Researcher: A phenylalanine on a helix, with charged residues around it, marks this site on a DUF86 domain-containing protein from Gammaproteobacteria. The binder is a nanobody, numbered sequentially along its chain.

The target sequence is: MPDSYYLSAIRLNAKTYQSELNELHDILAQRNLSTFEYRAAERALQVSIETAIGVAKHWAKSLSGMSPSEAYQAFEVISQHQHLNLEQLTNWRKVIGLRNALVHDYLNIDPNIVRSIIAQNYYQQIFDFITQGTRALESV

The starting nanobody is: QLQLVESGGGLVQAGGSLRLSCTASGSLRLQGWFRQGPGKEREFVAVIYIRSGATYYVDSVKGRFTISRDNAKNTLYLQMNSLKSEDTAVYYCAAQLRGLSPYEYWGKGTRVTVSS

Structure prediction before any mutation:
Amino acid sequence: MPDSYYLSAIRLNAKTYQSELNELHDILAQRNLSTFEYRAAERALQVSIETAIGVAKHWAKSLSGMSPSEAYQAFEVISQHQHLNLEQLTNWRKVIGLRNALVHDYLNIDPNIVRSIIAQNYYQQIFDFITQGTRALESV
Amino acid sequence: QLQLVESGGGLVQAGGSLRLSCTASGSLRLQGWFRQGPGKEREFVAVIYIRSGATYYVDSVKGRFTISRDNAKNTLYLQMNSLKSEDTAVYYCAAQLRGLSPYEYWGKGTRVTVSS
Repeated sequence: MPDSYYLSAIRLNAKTYQSELNELHDILAQRNLSTFEYRAAERALQVSIETAIGVAKHWAKSLSGMSPSEAYQAFEVISQHQHLNLEQLTNWRKVIGLRNALVHDYLNIDPNIVRSIIAQNYYQQIFDFITQGTRALESV
Repeated sequence: QLQLVESGGGLVQAGGSLRLSCTASGSLRLQGWFRQGPGKEREFVAVIYIRSGATYYVDSVKGRFTISRDNAKNTLYLQMNSLKSEDTAVYYCAAQLRGLSPYEYWGKGTRVTVSS
């Protein structure tokens, strides 16, 4: 079980990631991202999703007693305990797919997908989940 | 006019370490490193957001490379540890100014060769 110091570090790091994505969102309201900015955005999304997956695995372990080996399984356990509805669980399958594409060289992501996620604030669900999950873990 | 000057490249044996430096000034939003291996496209390596200090890496270098910046000296660093032959490349420093301009500034590169 993660201690309160670890959870505080997760929240602080997540706030930093969210702040950088919020800045990119504001930039996209006025201009497109440069090549360098775009690559930085991909990495910020990847790290944010990986943080959420880590939280999900700890949370699923707290609910079921066993740490899931795969990311999606963690979200399934959380949904089975009624902390995510079916629509949210389906969205998390898409978010995990994005992380997998971001780490695989041969999958080449359509840059418009990444830009749309940022421009339309879709990345905020990642940080909403991190908040929810760290709060639940602190209550254990 | 923003100028980027890399240094610290050279020949090193696999498993060794090397530190790259890059000077750049101005009101920067991002500064980072890209690399281009023989016959390959230029690829992202690492970036630092200047004001927040947040850092990000391509997965292939996580745990081995550390990006940092001395803001007082306007100097970006890349500490490269546990070097592998696939790290052989010309390493380019890149920077982006804060604001609305999308213009990117690039150094001329410094060569890193990792011998097996």

How do they meet?

Modeller: Every structure and binding effect here is computed, with none measured in a laboratory. That phenylalanine, the target's F36, lies against binder residues L30, F34, V47, A94 and E104. Nearby, the target's acidic E20, E23 and E37 take part in hydrogen bonds or salt bridges with the nanobody.

Researcher: What does S to K at binder position 52 do?

Modeller: S52 hydrogen-bonds to the target's E20. With lysine, the design is predicted to bind worse, so the start remains the working design. No reliable pose emerges. Although the charge complements E20, lysine may be too long to replace serine's close hydrogen bond.

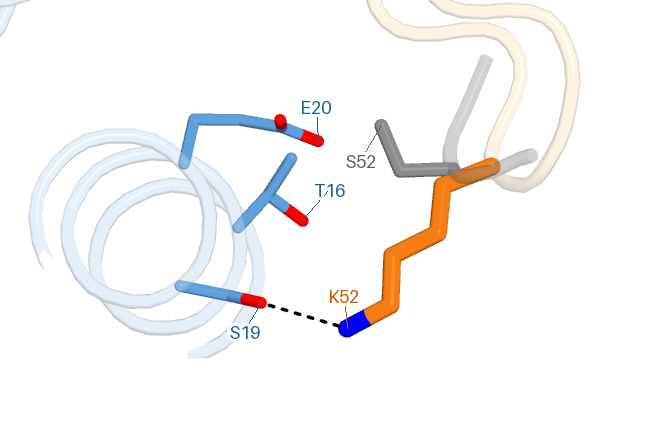
S to K at position 52, with the old side chain in gray, the new one in orange and target residues T16, S19 and E20 in blue. These views use one predicted model apiece and draw its polar contacts as dashes; the text follows the consensus of the predictions, so the two can differ.

Researcher: And A to L at position 54?

Modeller: A54 only grazes the target's T16 and E20. The predicted effect is negative, and alanine stays. The leucine design cannot be placed with confidence, though a lack of room beside the helix is one possible cause.

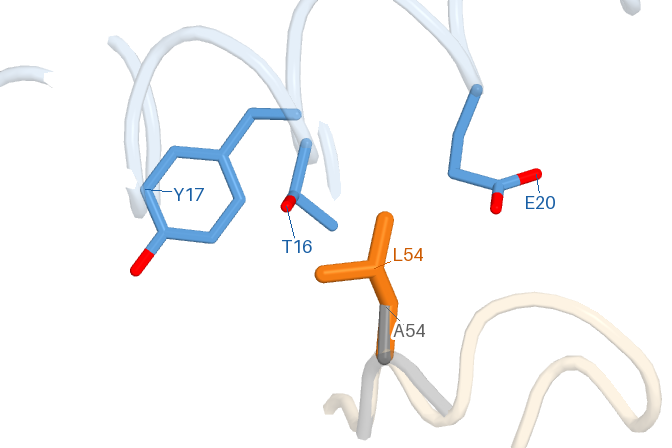
A to L at position 54, overlaid on the earlier pose beside target T16, Y17 and E20.

Researcher: What about E to D at position 104?

Modeller: E104 rests against the target's S34, T35 and F36, hydrogen-bonding to S34 and to the backbone of T35 and F36. This mutation is a predicted gain and enters the working design. Aspartate keeps those hydrogen bonds and the F36 packing, so the shorter side chain may hold the same partners with less flexibility to lose. Elsewhere, binder Y56 gains packing and a hydrogen bond with target E20, while binder R98 loses its salt bridge to E23.

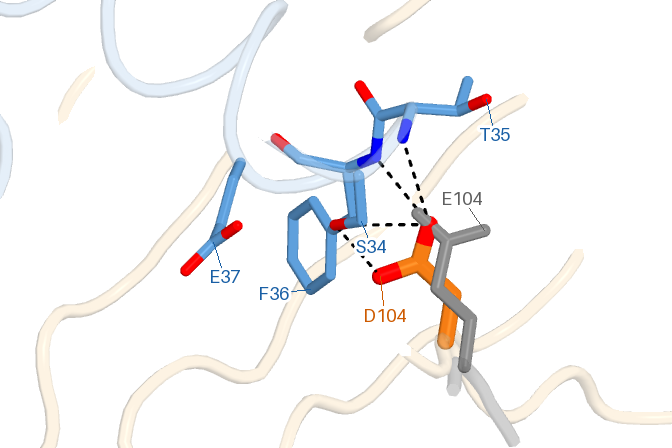
E to D at position 104, with target S34, T35, F36 and E37.

Researcher: How does A to Y at position 94 fare?

Modeller: A94 sits against the target's F36. Tyrosine is expected to reduce affinity sharply and is not kept. There is no dependable structure, but its ring probably needs space that F36 occupies.

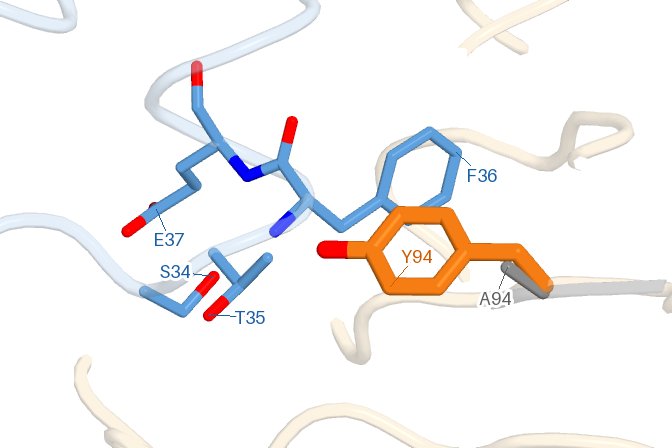
A to Y at position 94, overlaid on the earlier pose with target S34, T35, F36 and E37.

Researcher: What happens with L to R at position 30?

Modeller: L30 touches the target's F36 and E37. The result is a large predicted loss, so leucine remains. Arginine's contacts are uncertain. It could in principle pair with E37, but putting a charge beside the F36 ring likely costs more than that would return.

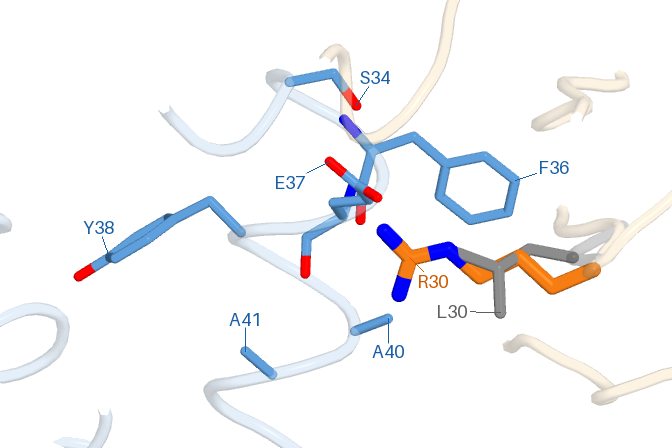
L to R at position 30, overlaid on the earlier pose near target F36, E37 and A40.

Researcher: And Q to V at position 96?

Modeller: In the working design, Q96 hydrogen-bonds to the target's S34 and E37 and leans on E37. Valine is predicted to boost binding and is carried forward with D104. It gives up the hydrogen bonds but packs against both F36 and E37. A compact nonpolar group seems to be worth more here than polar bonds that water can also supply.

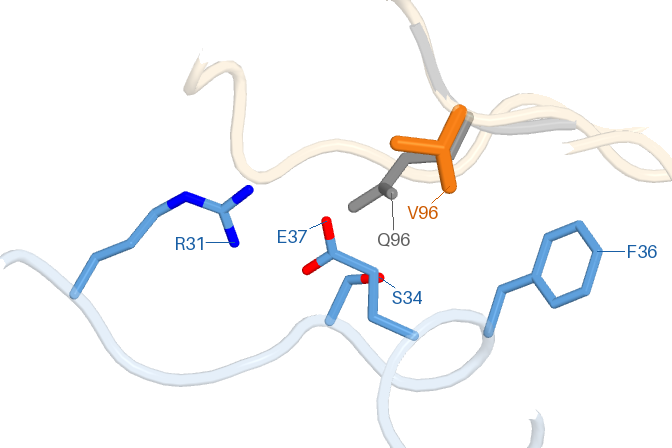
Q to V at position 96, with target R31, S34, F36 and E37.

Researcher: Next door, what does A to V at position 95 do?

Modeller: A95 has only marginal contact with the target's F36. This design is predicted to bind far worse, and alanine is retained. With no trustworthy pose, the contacts do not explain the result. Branching here might disturb the nanobody's own packing.

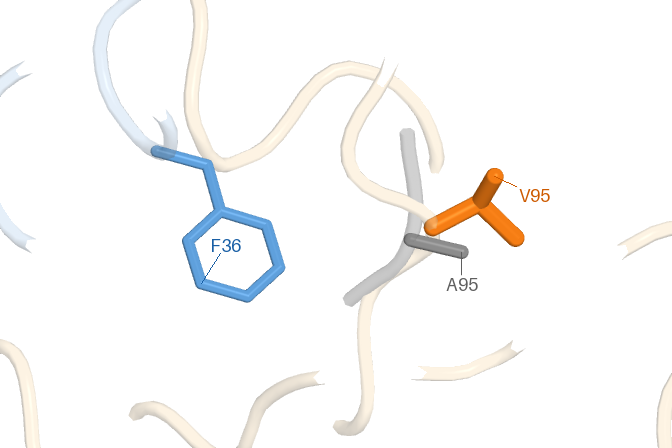
A to V at position 95, overlaid on the earlier pose with target F36.

Researcher: What about Y to F at position 49?

Modeller: Y49 now lies against the target's E20. Removing its hydroxyl is expected to enhance affinity, and F49 joins V96 and D104 in the working design. The ring touches target A40 as well as E20, while binder R29 shifts its packing from target E37 to I27. The hydroxyl has no hydrogen bond to the target, so a plain ring may be easier to bury.

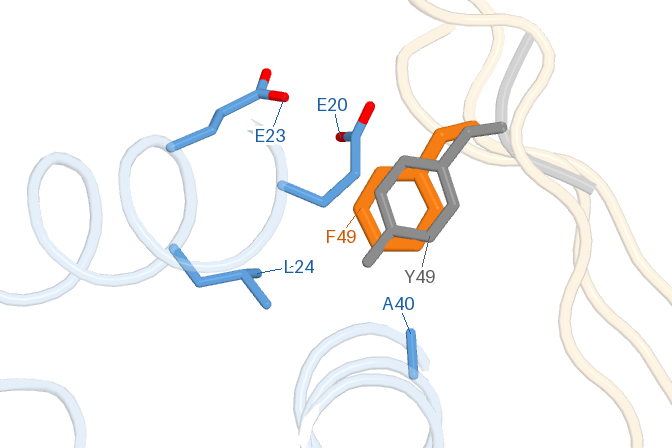
Y to F at position 49, with target E20, E23, L24 and A40.

Researcher: How does L to S at position 30 compare?

Modeller: L30 still contacts the target's F36 and E37. The predicted effect is strongly negative, leaving the working design unchanged. Serine hardly reaches F36. Binder V47 also loses contact with target A40, and binder A94 with F36, suggesting that leucine's nonpolar bulk supports the packing around it.

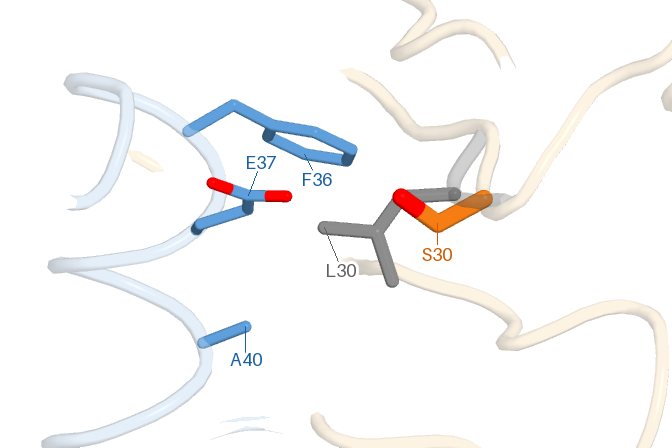
L to S at position 30, with target F36, E37 and A40.

Researcher: And L to E at position 30?

Modeller: This replaces the same leucine against target F36 and E37. It is predicted to diminish binding greatly and is set aside. No pose is reliable, but glutamate probably removes hydrophobic cover from F36, as arginine and serine appear to, and may also repel E37.

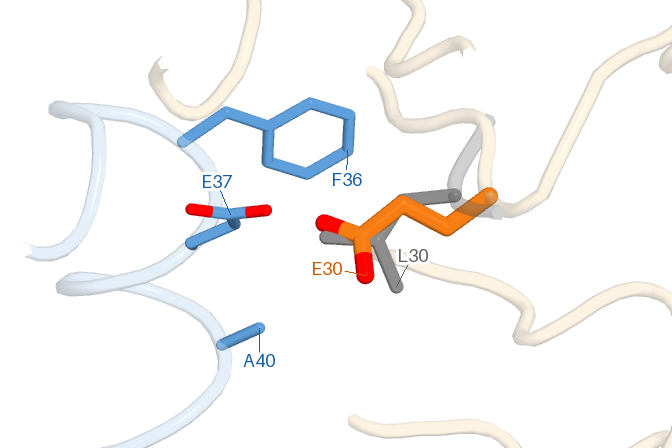
L to E at position 30, overlaid on the earlier pose with target F36, E37 and A40.

Researcher: What does F to K at position 49 give?

Modeller: F49 rests on the target's E20 and A40. Lysine gives a predicted loss, so phenylalanine stays. K49 touches E20 and forms salt bridges with E20 and E23, but the A40 contact goes, as does binder R51's bridge to E23. A backbone hydrogen bond to target R31 also moves from binder S101 to G99. The new charge pairs apparently fail to repay the lost ring packing.

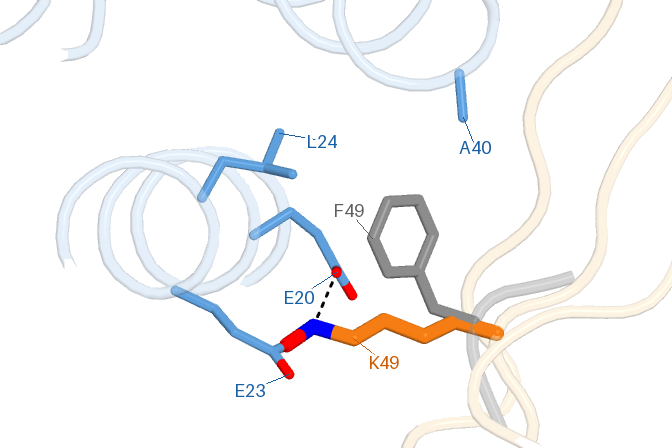
F to K at position 49, with target E20, E23, L24 and A40.

Researcher: And the opposite charge, F to E at position 49?

Modeller: Again the ring against target E20 and A40 is replaced. The design is predicted to bind worse and is not adopted. E49 sits near the like charges of target E20 and E23. Binder R29 and R98 gain salt bridges to those residues, respectively, but binder S52 and S101 lose their hydrogen bonds to the target. Since neither charge helps, this position probably calls for nonpolar packing.

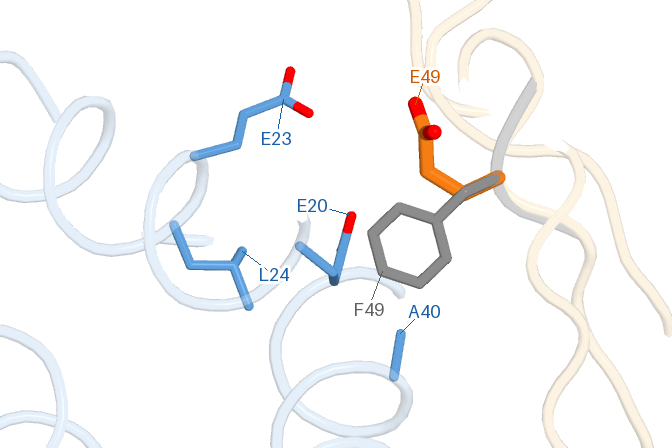
F to E at position 49, with target E20, E23, L24 and A40.

Researcher: What happens with V to F at position 96?

Modeller: V96 nestles against the target's F36 and E37. Phenylalanine brings a large predicted loss, and valine is kept. The binding arrangement is unresolved, but the ring may be too big for the space.

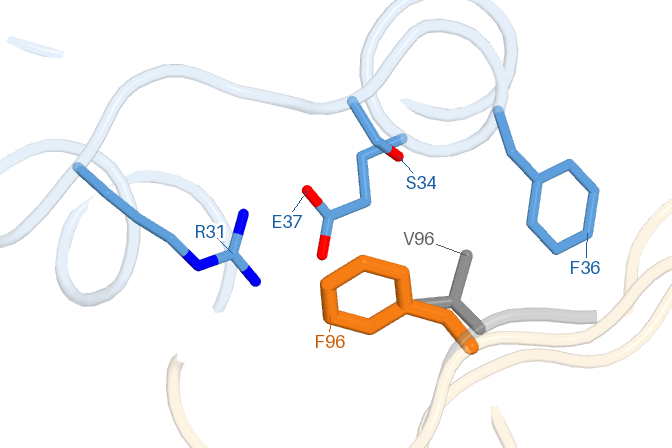
V to F at position 96, with target R31, S34, F36 and E37.

Researcher: How about V to K at position 96?

Modeller: Exchanging that valine on target F36 and E37 for lysine is expected to reduce affinity greatly, so valine stays. No confident structure supports a salt bridge with E37. A long, charged side chain likely fits poorly beside F36.

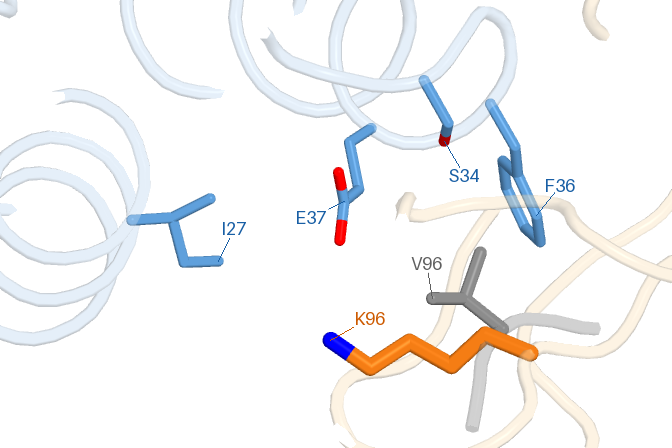
V to K at position 96, overlaid on the earlier pose with target I27, S34, F36 and E37.

Researcher: And V to W at position 96?

Modeller: The comparison is again with valine touching target F36 and E37. Tryptophan is predicted to diminish binding severely and is dropped. Its contacts cannot be assigned, but crowding would fit the results for phenylalanine and lysine too.

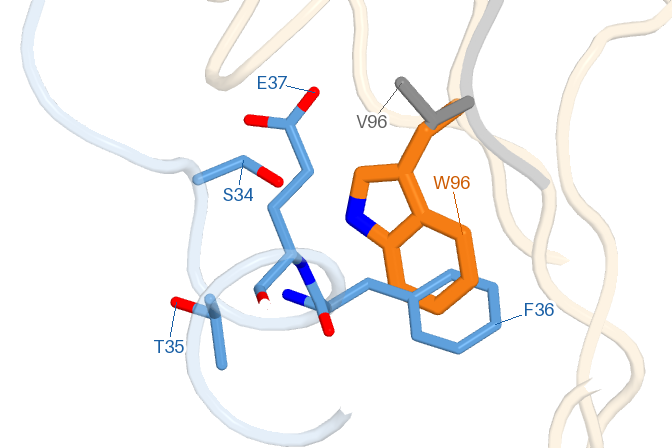
V to W at position 96, overlaid on the earlier pose with target S34, T35, F36 and E37.

Researcher: Which design ranks highest overall?

Modeller: The one combining E to D at position 104, Q to V at position 96 and Y to F at position 49. It is predicted to bind far better than the start, and its interface is modelled with confidence.

Its sequence is: QLQLVESGGGLVQAGGSLRLSCTASGSLRLQGWFRQGPGKEREFVAVIFIRSGATYYVDSVKGRFTISRDNAKNTLYLQMNSLKSEDTAVYYCAAVLRGLSPYDYWGKGTRVTVSS

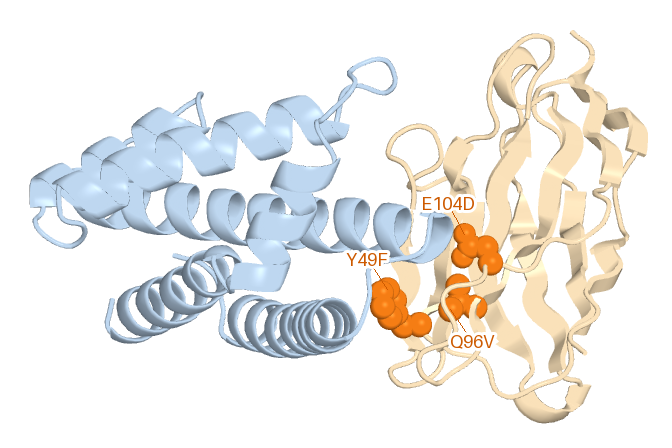
The whole final complex, with the target in pale blue, the binder in pale orange and the side chains that differ from the start as orange spheres.

Researcher: What does this target want from a binder?

Modeller: The predictions favor a close nonpolar fit around the target's F36, with leucine at binder position 30, compact valine at 96, and alanine at 94 and 95. Beside that cluster, they favor a short acidic side chain at 104, hydrogen-bonded to target S34 and the backbone of T35 and F36. Near target E20, they prefer phenylalanine at 49, serine at 52 and alanine at 54.

The modelled interface also includes salt bridges from binder R29 and R51 to the target's glutamates, and packing by binder F34, F44, V47 and Y56, though no mutation tests these.

The predictions argue against aromatic bulk at 94 or 96, larger side chains at 54 or 95, and a small polar residue at 30. They also disfavor charges at 30, 49, 52 and 96, even where an acidic target residue offers a nearby partner.